Mutating a nanobody against Chryseobacterium UmuD

The target is UmuD, a subunit of DNA polymerase V, from Chryseobacterium: MEDGNLEIFKLDSAGSLILKPLNESLKAGGYGSFPSAALDFPDDSIDFLKLLVKDPITTFPGRISGDSLKDIGVLDGDWCLIQKGIEAKPNDIVAAIIENQFFIKRFKPKYDDNNKLQELKLNSENPDFSNFDINDETEFFLWGVVTWTFRNWRKL

The starting design is a nanobody of 118 residues: QVQLVETGGGLVQPGGSLKLSCAASGSISSFFSVGWYRQAPGKQRELVATMYRTYPRISEDSVKGRFTISRDNAKNTVYLQMNSLKPEDTAVYYCNAGKGFGSTGDYWGQGTQVTVSS

Structure prediction before any mutation:
């Protein structure tokens, strides 16, 4: 079995980053309004951390290693956010514990006509890496759902 | 060999809550899946919620946000917490447990009646 490829952290505290659209009239398209007057109206700012983190108690940063998700653009050294307490949907990226090791994988369940789980695969997105076929003897724990990934483009 | 016993059903007014319990005669951790089905009069039995190991899934869209499935290994019991109950939730609720994927090796309880009525 491959080694685990995900290190999990905790959020210690949250600041806020307020987002404002730079020029709403350019995004709105060709109607005849004058957007400079719109900038004098009430603030419609967005807290960037609230956009990313719905619940800080159940959201966990992770650090990704290796190339098992390379074909979807997730690379060695990327960061992610993992949300616990929500249901994973087919094709979500998940953080899972398989045989006591953490992995980041694609969630591939198959359900029968009665909506009962018939098959579960946790797949790599790289043909050079193995997929996990979960059976009734496999120790697995679906730890959380990956909601965001981030990359630092400056290699320090 | 394995016995599943449901408790916690009854009559409740709309908007009320009930918590169903499914107690197993064997270790509940030995099952791959433990969950809840329901069957209203004249309807087919439908899957409501399942606990696959530690992965909870609410299968019925009409109960998402209102029902929660959980388990307590120390008490060897799986629970269905039903909040904001509606008349359409009226049914016999059955506990189901399986040792593997699909329906192979499934065990069923006798059912508990839930009635939501003013």
């Amino acid at each position: 079995m491959e080694d685990g490829n995900l290190e999990i952290f905790k959020l210690d505290s949250a600041g806020s980053l307020i987002l404002k659209p730079l020029n709403e009239s350019l995004k709105a398209g060709g109607y005849g309004s004058f957007p400079s007057a719109a900038l004098d109206f009430p603030d419609d700012s967005i807290d960037f951390l609230k956009l990313l983190v719905k619940d800080p108690i159940t959201t966990f940063p992770g650090r990704i290693s290796g190339d098992s998700l390379k074909d979807i653009g997730v690379l060695d050294g990327d960061w992610c956010l993992i949300q616990k307490g929500i249901e994973a949907k087919p094709n979500d990226i998940v953080a899972a514990i398989i045989e006591n090791q953490f992995f980041i994988k694609r969630f591939k369940p198959k359900y029968d006509d009665n909506n009962k789980l018939q098959e579960l695969k946790l797949n790599s997105e790289n043909p050079d890496f193995s997929n996990f076929d979960i059976n009734d003897e496999t120790e697995f724990f679906l730890w959380g759902v990956v909601t965001w990934t981030f990359r630092n483009w400056r290699k320090l | 060999q394995v016995q599943l016993v449901e408790t916690g059903g009854g009559l409740v007014q709309p908007g009320g809550s009930l918590k169903l319990s499914c107690a197993a005669s064997g270790s509940i951790s030995s099952f791959f899946s433990v969950g809840w089905y329901r069957q209203a009069p004249g309807k087919q039995r439908e899957l409501v919620a399942t606990m696959y190991r530690t992965y909870p899934r609410i299968s019925e869209d009409s109960v998402k946000g209102r029902f929660t499935i959980s388990r307590d290994n120390a008490k060897n019991t799986v629970y269905l917490q039903m909040n904001s109950l509606k008349p359409e939730d009226t049914a016999v609720y059955y506990c189901n447990a399986g040792k593997g994927f699909g329906s192979t090796g499934d065990y069923w309880g006798q059912g508990t009646q839930v009635t939501v009525s003013s």

All structures and binding effects here are computed rather than measured, and may be mistaken. Residues are numbered sequentially along each chain, not by an antibody scheme.

The nanobody sits mainly on its CDR2 and CDR3 loops. In CDR2, Tyr52, Arg53, Thr54 and Tyr55 cover the target's hydrophobic Phe107, Leu117, Phe140, Phe141 and Leu142, while Arg57 forms a salt bridge with target Glu87. In CDR3, Phe101 lies across target residues 117 to 120, Ile134 and Asn135, and Asp106 pairs with target Lys116. This design is the current lead at the outset.

1. With Phe32 to Val in CDR1 and Phe101 to Met in CDR3, the binder is predicted to perform better than the current lead. Val32 gives up packing against target Leu117 and Phe140. Met101 covers less than the ring did, but its backbone hydrogen bonds to target Asp136. Binder Tyr52 trades its bond to target Leu117 for one to Asp136, so removing bulk may let the loops settle differently. Both mutations are carried forward.

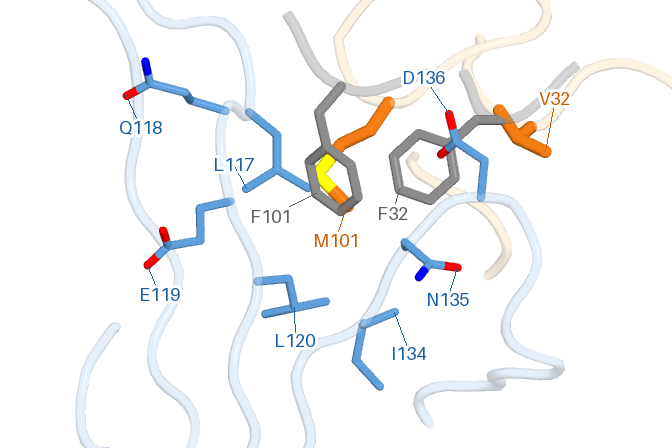
Phe32 to Val and Phe101 to Met, with old side chains gray, new ones orange, and target residues including Leu117, Glu119 and Asp136 blue. Dashes in these pictures mark polar contacts in a single prediction; the text follows the consensus of the predictions, so the two can differ.

2. Arg53 to Lys in CDR2, with Thr104 to Ser in CDR3, is likely an improvement. Lys53 preserves arginine's hydrogen bonds to the target backbone at Asn135, Asp136 and Thr138, while Ser104 loses a faint touch on target Lys116. Binder Tyr52 gains a bond to the backbone of target Asp136, which may account for the benefit. Both mutations are kept.

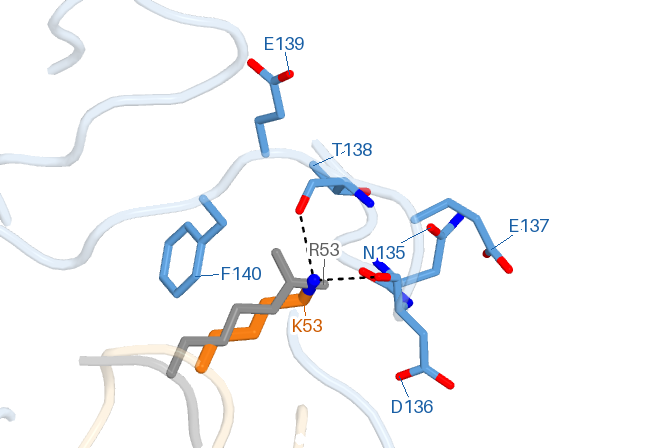
Arg53 to Lys, beside target residues Asn135 through Phe140.

3. The variant with Pro56 to Thr and Ser59 to Gly, both in CDR2, is modelled to be about as good a binder as the current lead. Position 56 still only grazes target Glu87, and Gly59 loses a backbone bond to target Asn115. Gains elsewhere, including a bond from binder Ser33 to target Lys116, may offset the losses. Neither mutation is kept.

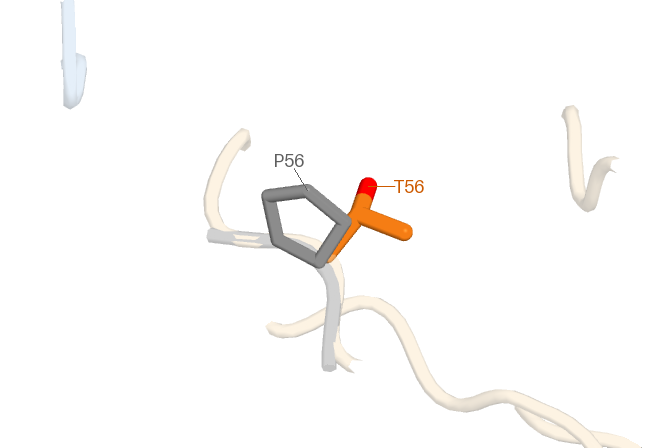
Pro56 to Thr, with no target residue near enough to draw.

4. With Lys53 to Gly and, in CDR3, Gly102 to His, affinity is estimated to be far lower than that of the current lead, which stays. No reliable placement emerges. Glycine cannot replace lysine's bonds to the target loop around Asp136, and histidine might crowd target Lys116 and Leu117, but both explanations are inferences.

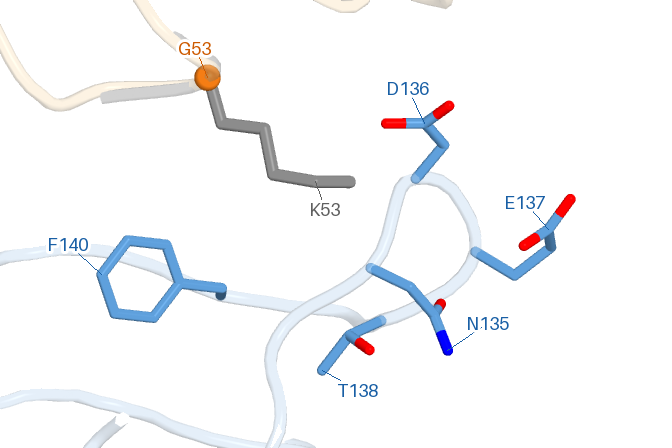
Lys53 to Gly, laid onto the earlier pose near target Asn135, Asp136, Thr138 and Phe140.

5. Given Tyr52 to Trp and, in CDR3, Ser103 to Gln, the binder's hold is expected to loosen greatly. Tryptophan touches more of the target, and Gln103 adds a backbone bond to target Lys116. However, tyrosine's bonds to the target backbone at Asn135 and Asp136 disappear, as does the bond from binder Lys53 to Asn135. Extra packing seems a poor substitute for this polar fit, and the variant is dropped.

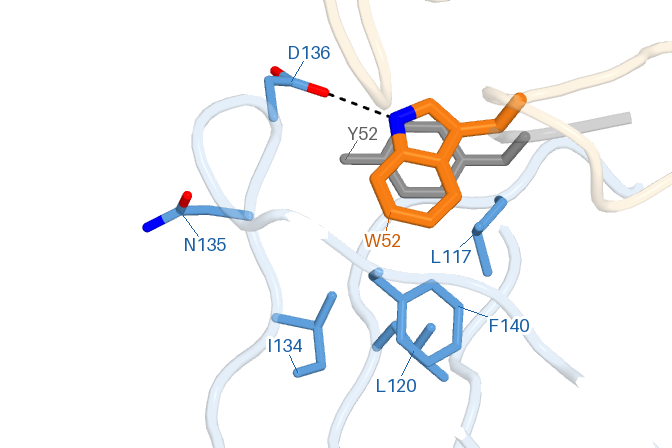
Tyr52 to Trp, among target Leu117, Leu120, Ile134, Asp136 and Phe140.

6. The form with Tyr52 to Gln and Gly102 to Ala is predicted to perform far worse than the current lead. Its position on the target is uncertain. Glutamine can hydrogen bond, but probably lacks the reach and flat surface that let tyrosine also rest against target Leu117 and Leu120. Both mutations are discarded.

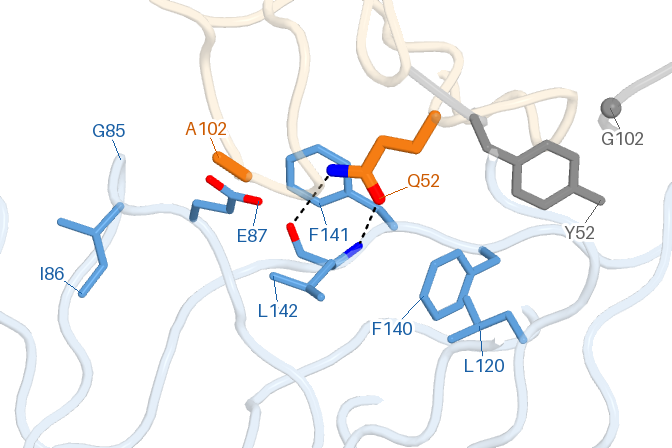
Tyr52 to Gln and Gly102 to Ala, with target Glu87, Leu120 and Phe140 through Leu142.

7. Pro56 to Met with Gly102 to Lys is likely a step forward. Both positions previously made only glancing contact. Now Met56 lies against target Gly85 and Ile86, a plausible home for a flexible hydrophobic chain, and Lys102 rests on target Gln118. Either could supply the gain, and the pair joins the current lead.

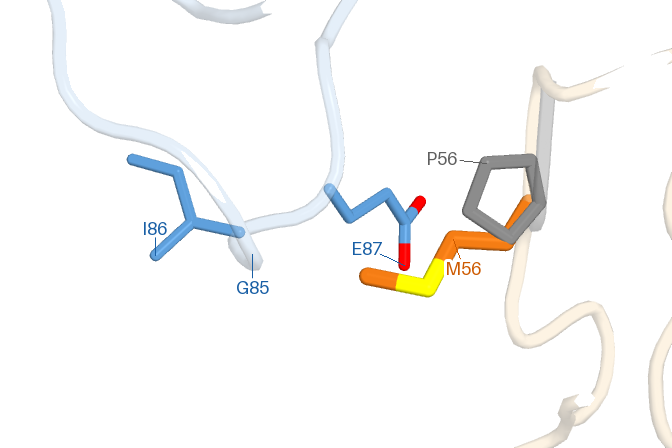
Pro56 to Met, beside target Gly85, Ile86 and Glu87.

8. The variant with Thr54 to Ala and Ile58 to Lys, both in CDR2, is computed to be a much worse binder than the current lead. Ala54 loses threonine's packing on target Phe141 and its bond to the Leu142 backbone. Lys58 contacts target Glu87, Tyr111 and Asn115, but the backbone bond to Glu87 is gone. The binder shifts and its Tyr52 loses bonds to the target backbone, suggesting that the damage spreads. The variant is set aside.

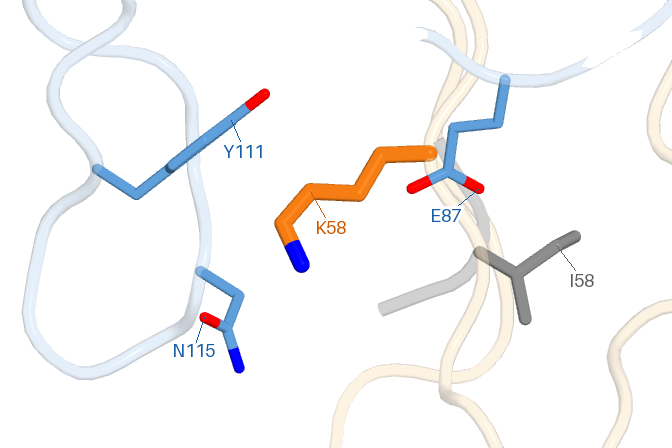
Ile58 to Lys, with target Glu87, Tyr111 and Asn115.

9. With Gly100 to Arg and Met101 to Phe in CDR3, estimated affinity is lower than that of the current lead, which stands. Arg100 only brushes target Asp136, as glycine did, and Phe101 matches methionine's contacts, so the mutated sites explain little. The cost may be indirect: binder Tyr52 loses its bond to the backbone of target Asp136, and binder Met56 leaves target Gly85.

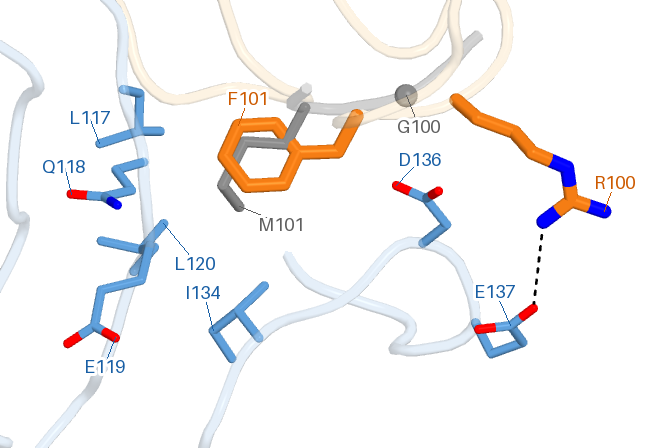
Gly100 to Arg and Met101 to Phe, near target Leu117 through Leu120 and Asp136.

10. When Tyr55 to Asn and Ser59 to Leu are present, the binder's hold is predicted to weaken sharply. No dependable pose is found. Asparagine is probably too small and polar to replace a ring that meets target Phe107, Leu117 and Leu142, though Leu59 may also disturb the backbone bond to target Asn115. Neither is kept.

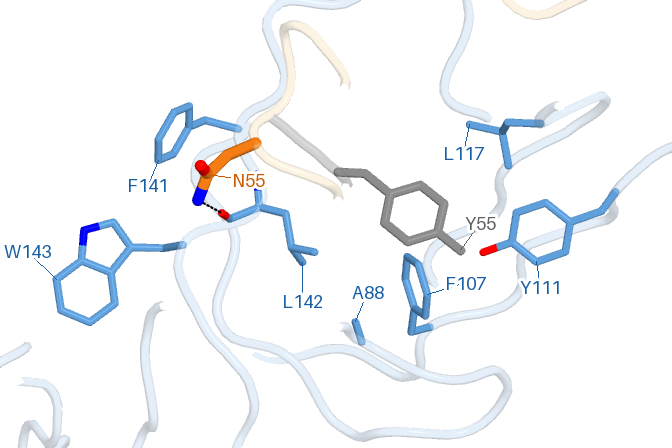
Tyr55 to Asn, among target Phe107, Tyr111, Leu117 and Leu142.

11. The form with Tyr52 to His and Thr54 to Val is expected to perform much worse than the current lead, and cannot be placed reliably. Histidine is shorter than tyrosine, while valine mimics threonine's shape without its hydroxyl. Both could therefore forfeit hydrogen bonds to the target backbone. The current lead is unchanged.

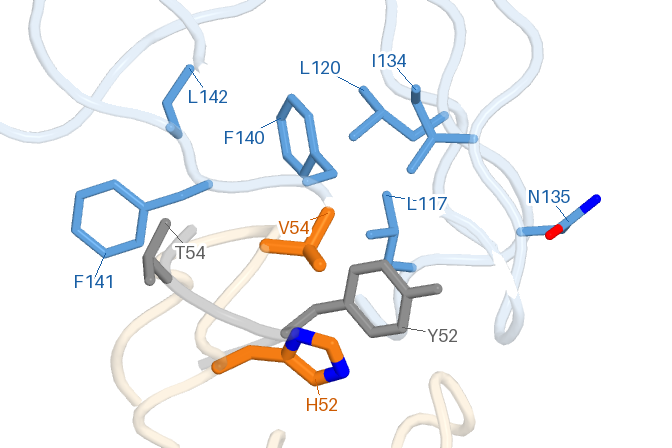
Tyr52 to His and Thr54 to Val, with target Leu117, Leu120, Asn135, Phe141 and Leu142.

12. Tyr55 to Lys with Ser103 to Thr is likely a major setback, and the model settles on no trustworthy pose. Ser103 hardly touched the target, so suspicion falls on Lys55, which would bring a charge into a hydrophobic patch and remove the hydroxyl available to target Tyr111. The variant is dropped.

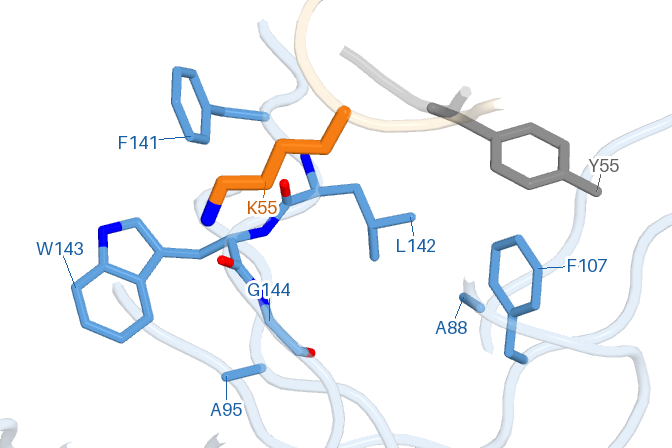
Tyr55 to Lys, laid onto the earlier pose near target Phe107, Phe141 and Leu142.

13. The variant with Tyr52 to Lys and Lys53 to Tyr is predicted to be a far poorer binder than the current lead. Its pose is unresolved. The swap preserves composition and charge, which suggests that the target needs the ring and the amine in particular places. It is not carried forward.

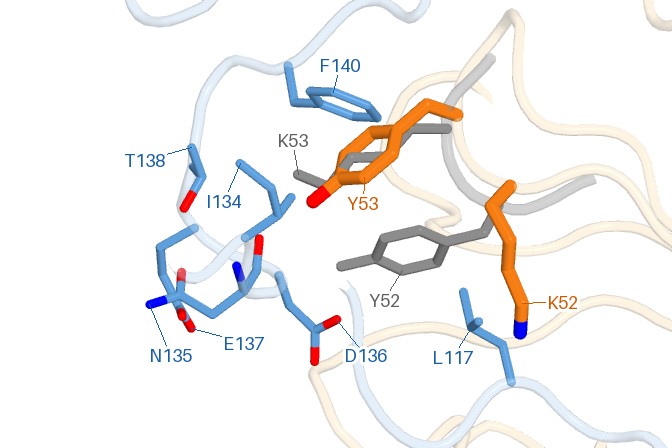
Tyr52 to Lys and Lys53 to Tyr, laid onto the earlier pose near target Leu117, Asp136 and Phe140.

14. With Thr54 to Ile and Arg57 to Ala, affinity is estimated to fall far below that of the current lead. Ile54 loses hold of target Phe141 and Leu142, and Ala57 gives up arginine's hydrogen bonds to target Tyr111 and Asn115. Binder Met56 finds new hydrophobic contacts, apparently without making up the difference. Both mutations are rejected.

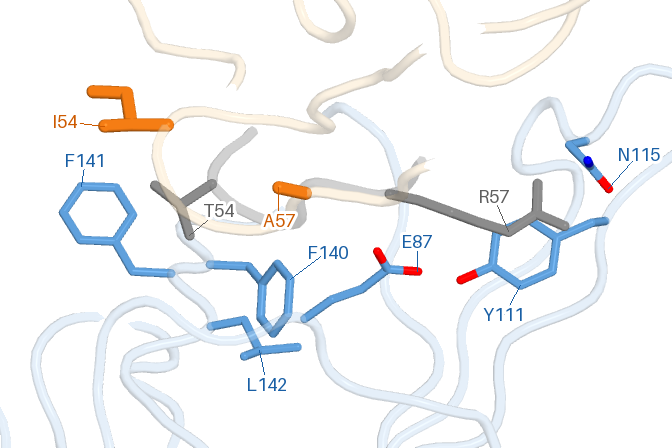
Thr54 to Ile and Arg57 to Ala, with target Glu87, Tyr111, Asn115, Phe141 and Leu142.

15. Given Lys53 to Gly and Met56 to Pro, the binder's modelled hold loosens greatly. Pro56 still meets target Gly85 and Ile86, but Gly53 loses lysine's bonds to the target loop around Asp136. The binder shifts, and its Tyr52 loses bonds to that loop's backbone too. The missing lysine is the likelier cause, and the current lead stays.

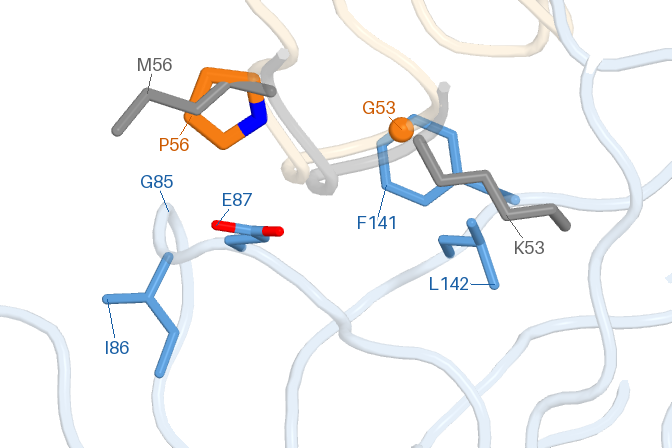
Lys53 to Gly and Met56 to Pro, with the old binder laid onto the new pose near target Gly85, Ile86, Phe141 and Leu142.

The best design overall is variant 7, predicted to bind far better than the start. It carries Phe32 to Val, Arg53 to Lys, Pro56 to Met, Phe101 to Met, Gly102 to Lys and Thr104 to Ser: QVQLVETGGGLVQPGGSLKLSCAASGSISSFVSVGWYRQAPGKQRELVATMYKTYMRISEDSVKGRFTISRDNAKNTVYLQMNSLKPEDTAVYYCNAGKGMKSSGDYWGQGTQVTVSS

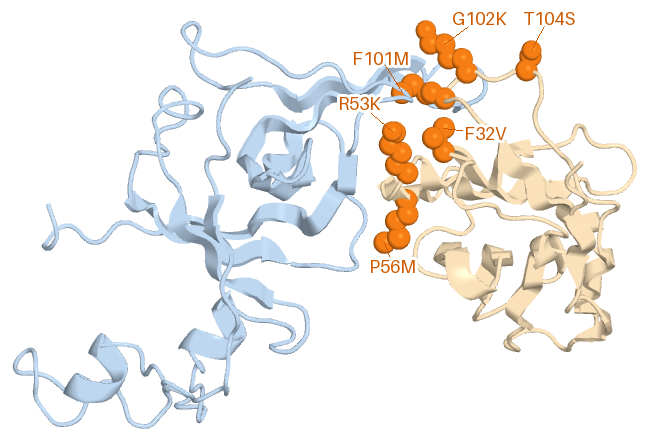
The final complex, with the target pale blue, the binder pale orange and side chains that differ from the start as orange spheres.

Against this target, the predictions favor an interface carried by CDR2, although paired mutations leave individual contributions uncertain. They favor tyrosines at binder positions 52 and 55, each combining hydrophobic packing with hydrogen bonding. They also favor lysine at 53 for the target's Asp136 loop, a small hydroxyl-bearing threonine at 54 for the Leu142 backbone, and arginine at 57 for Glu87, Tyr111 and Asn115.

Around that core, the preferred binder has a small Val32, long flexible side chains in Met56, Met101 and Lys102, and an acidic Asp106 facing target Lys116. The predictions argue against replacing either tyrosine, stripping the side chain from position 53, or trading hydrogen bonds to the target backbone for more hydrophobic bulk.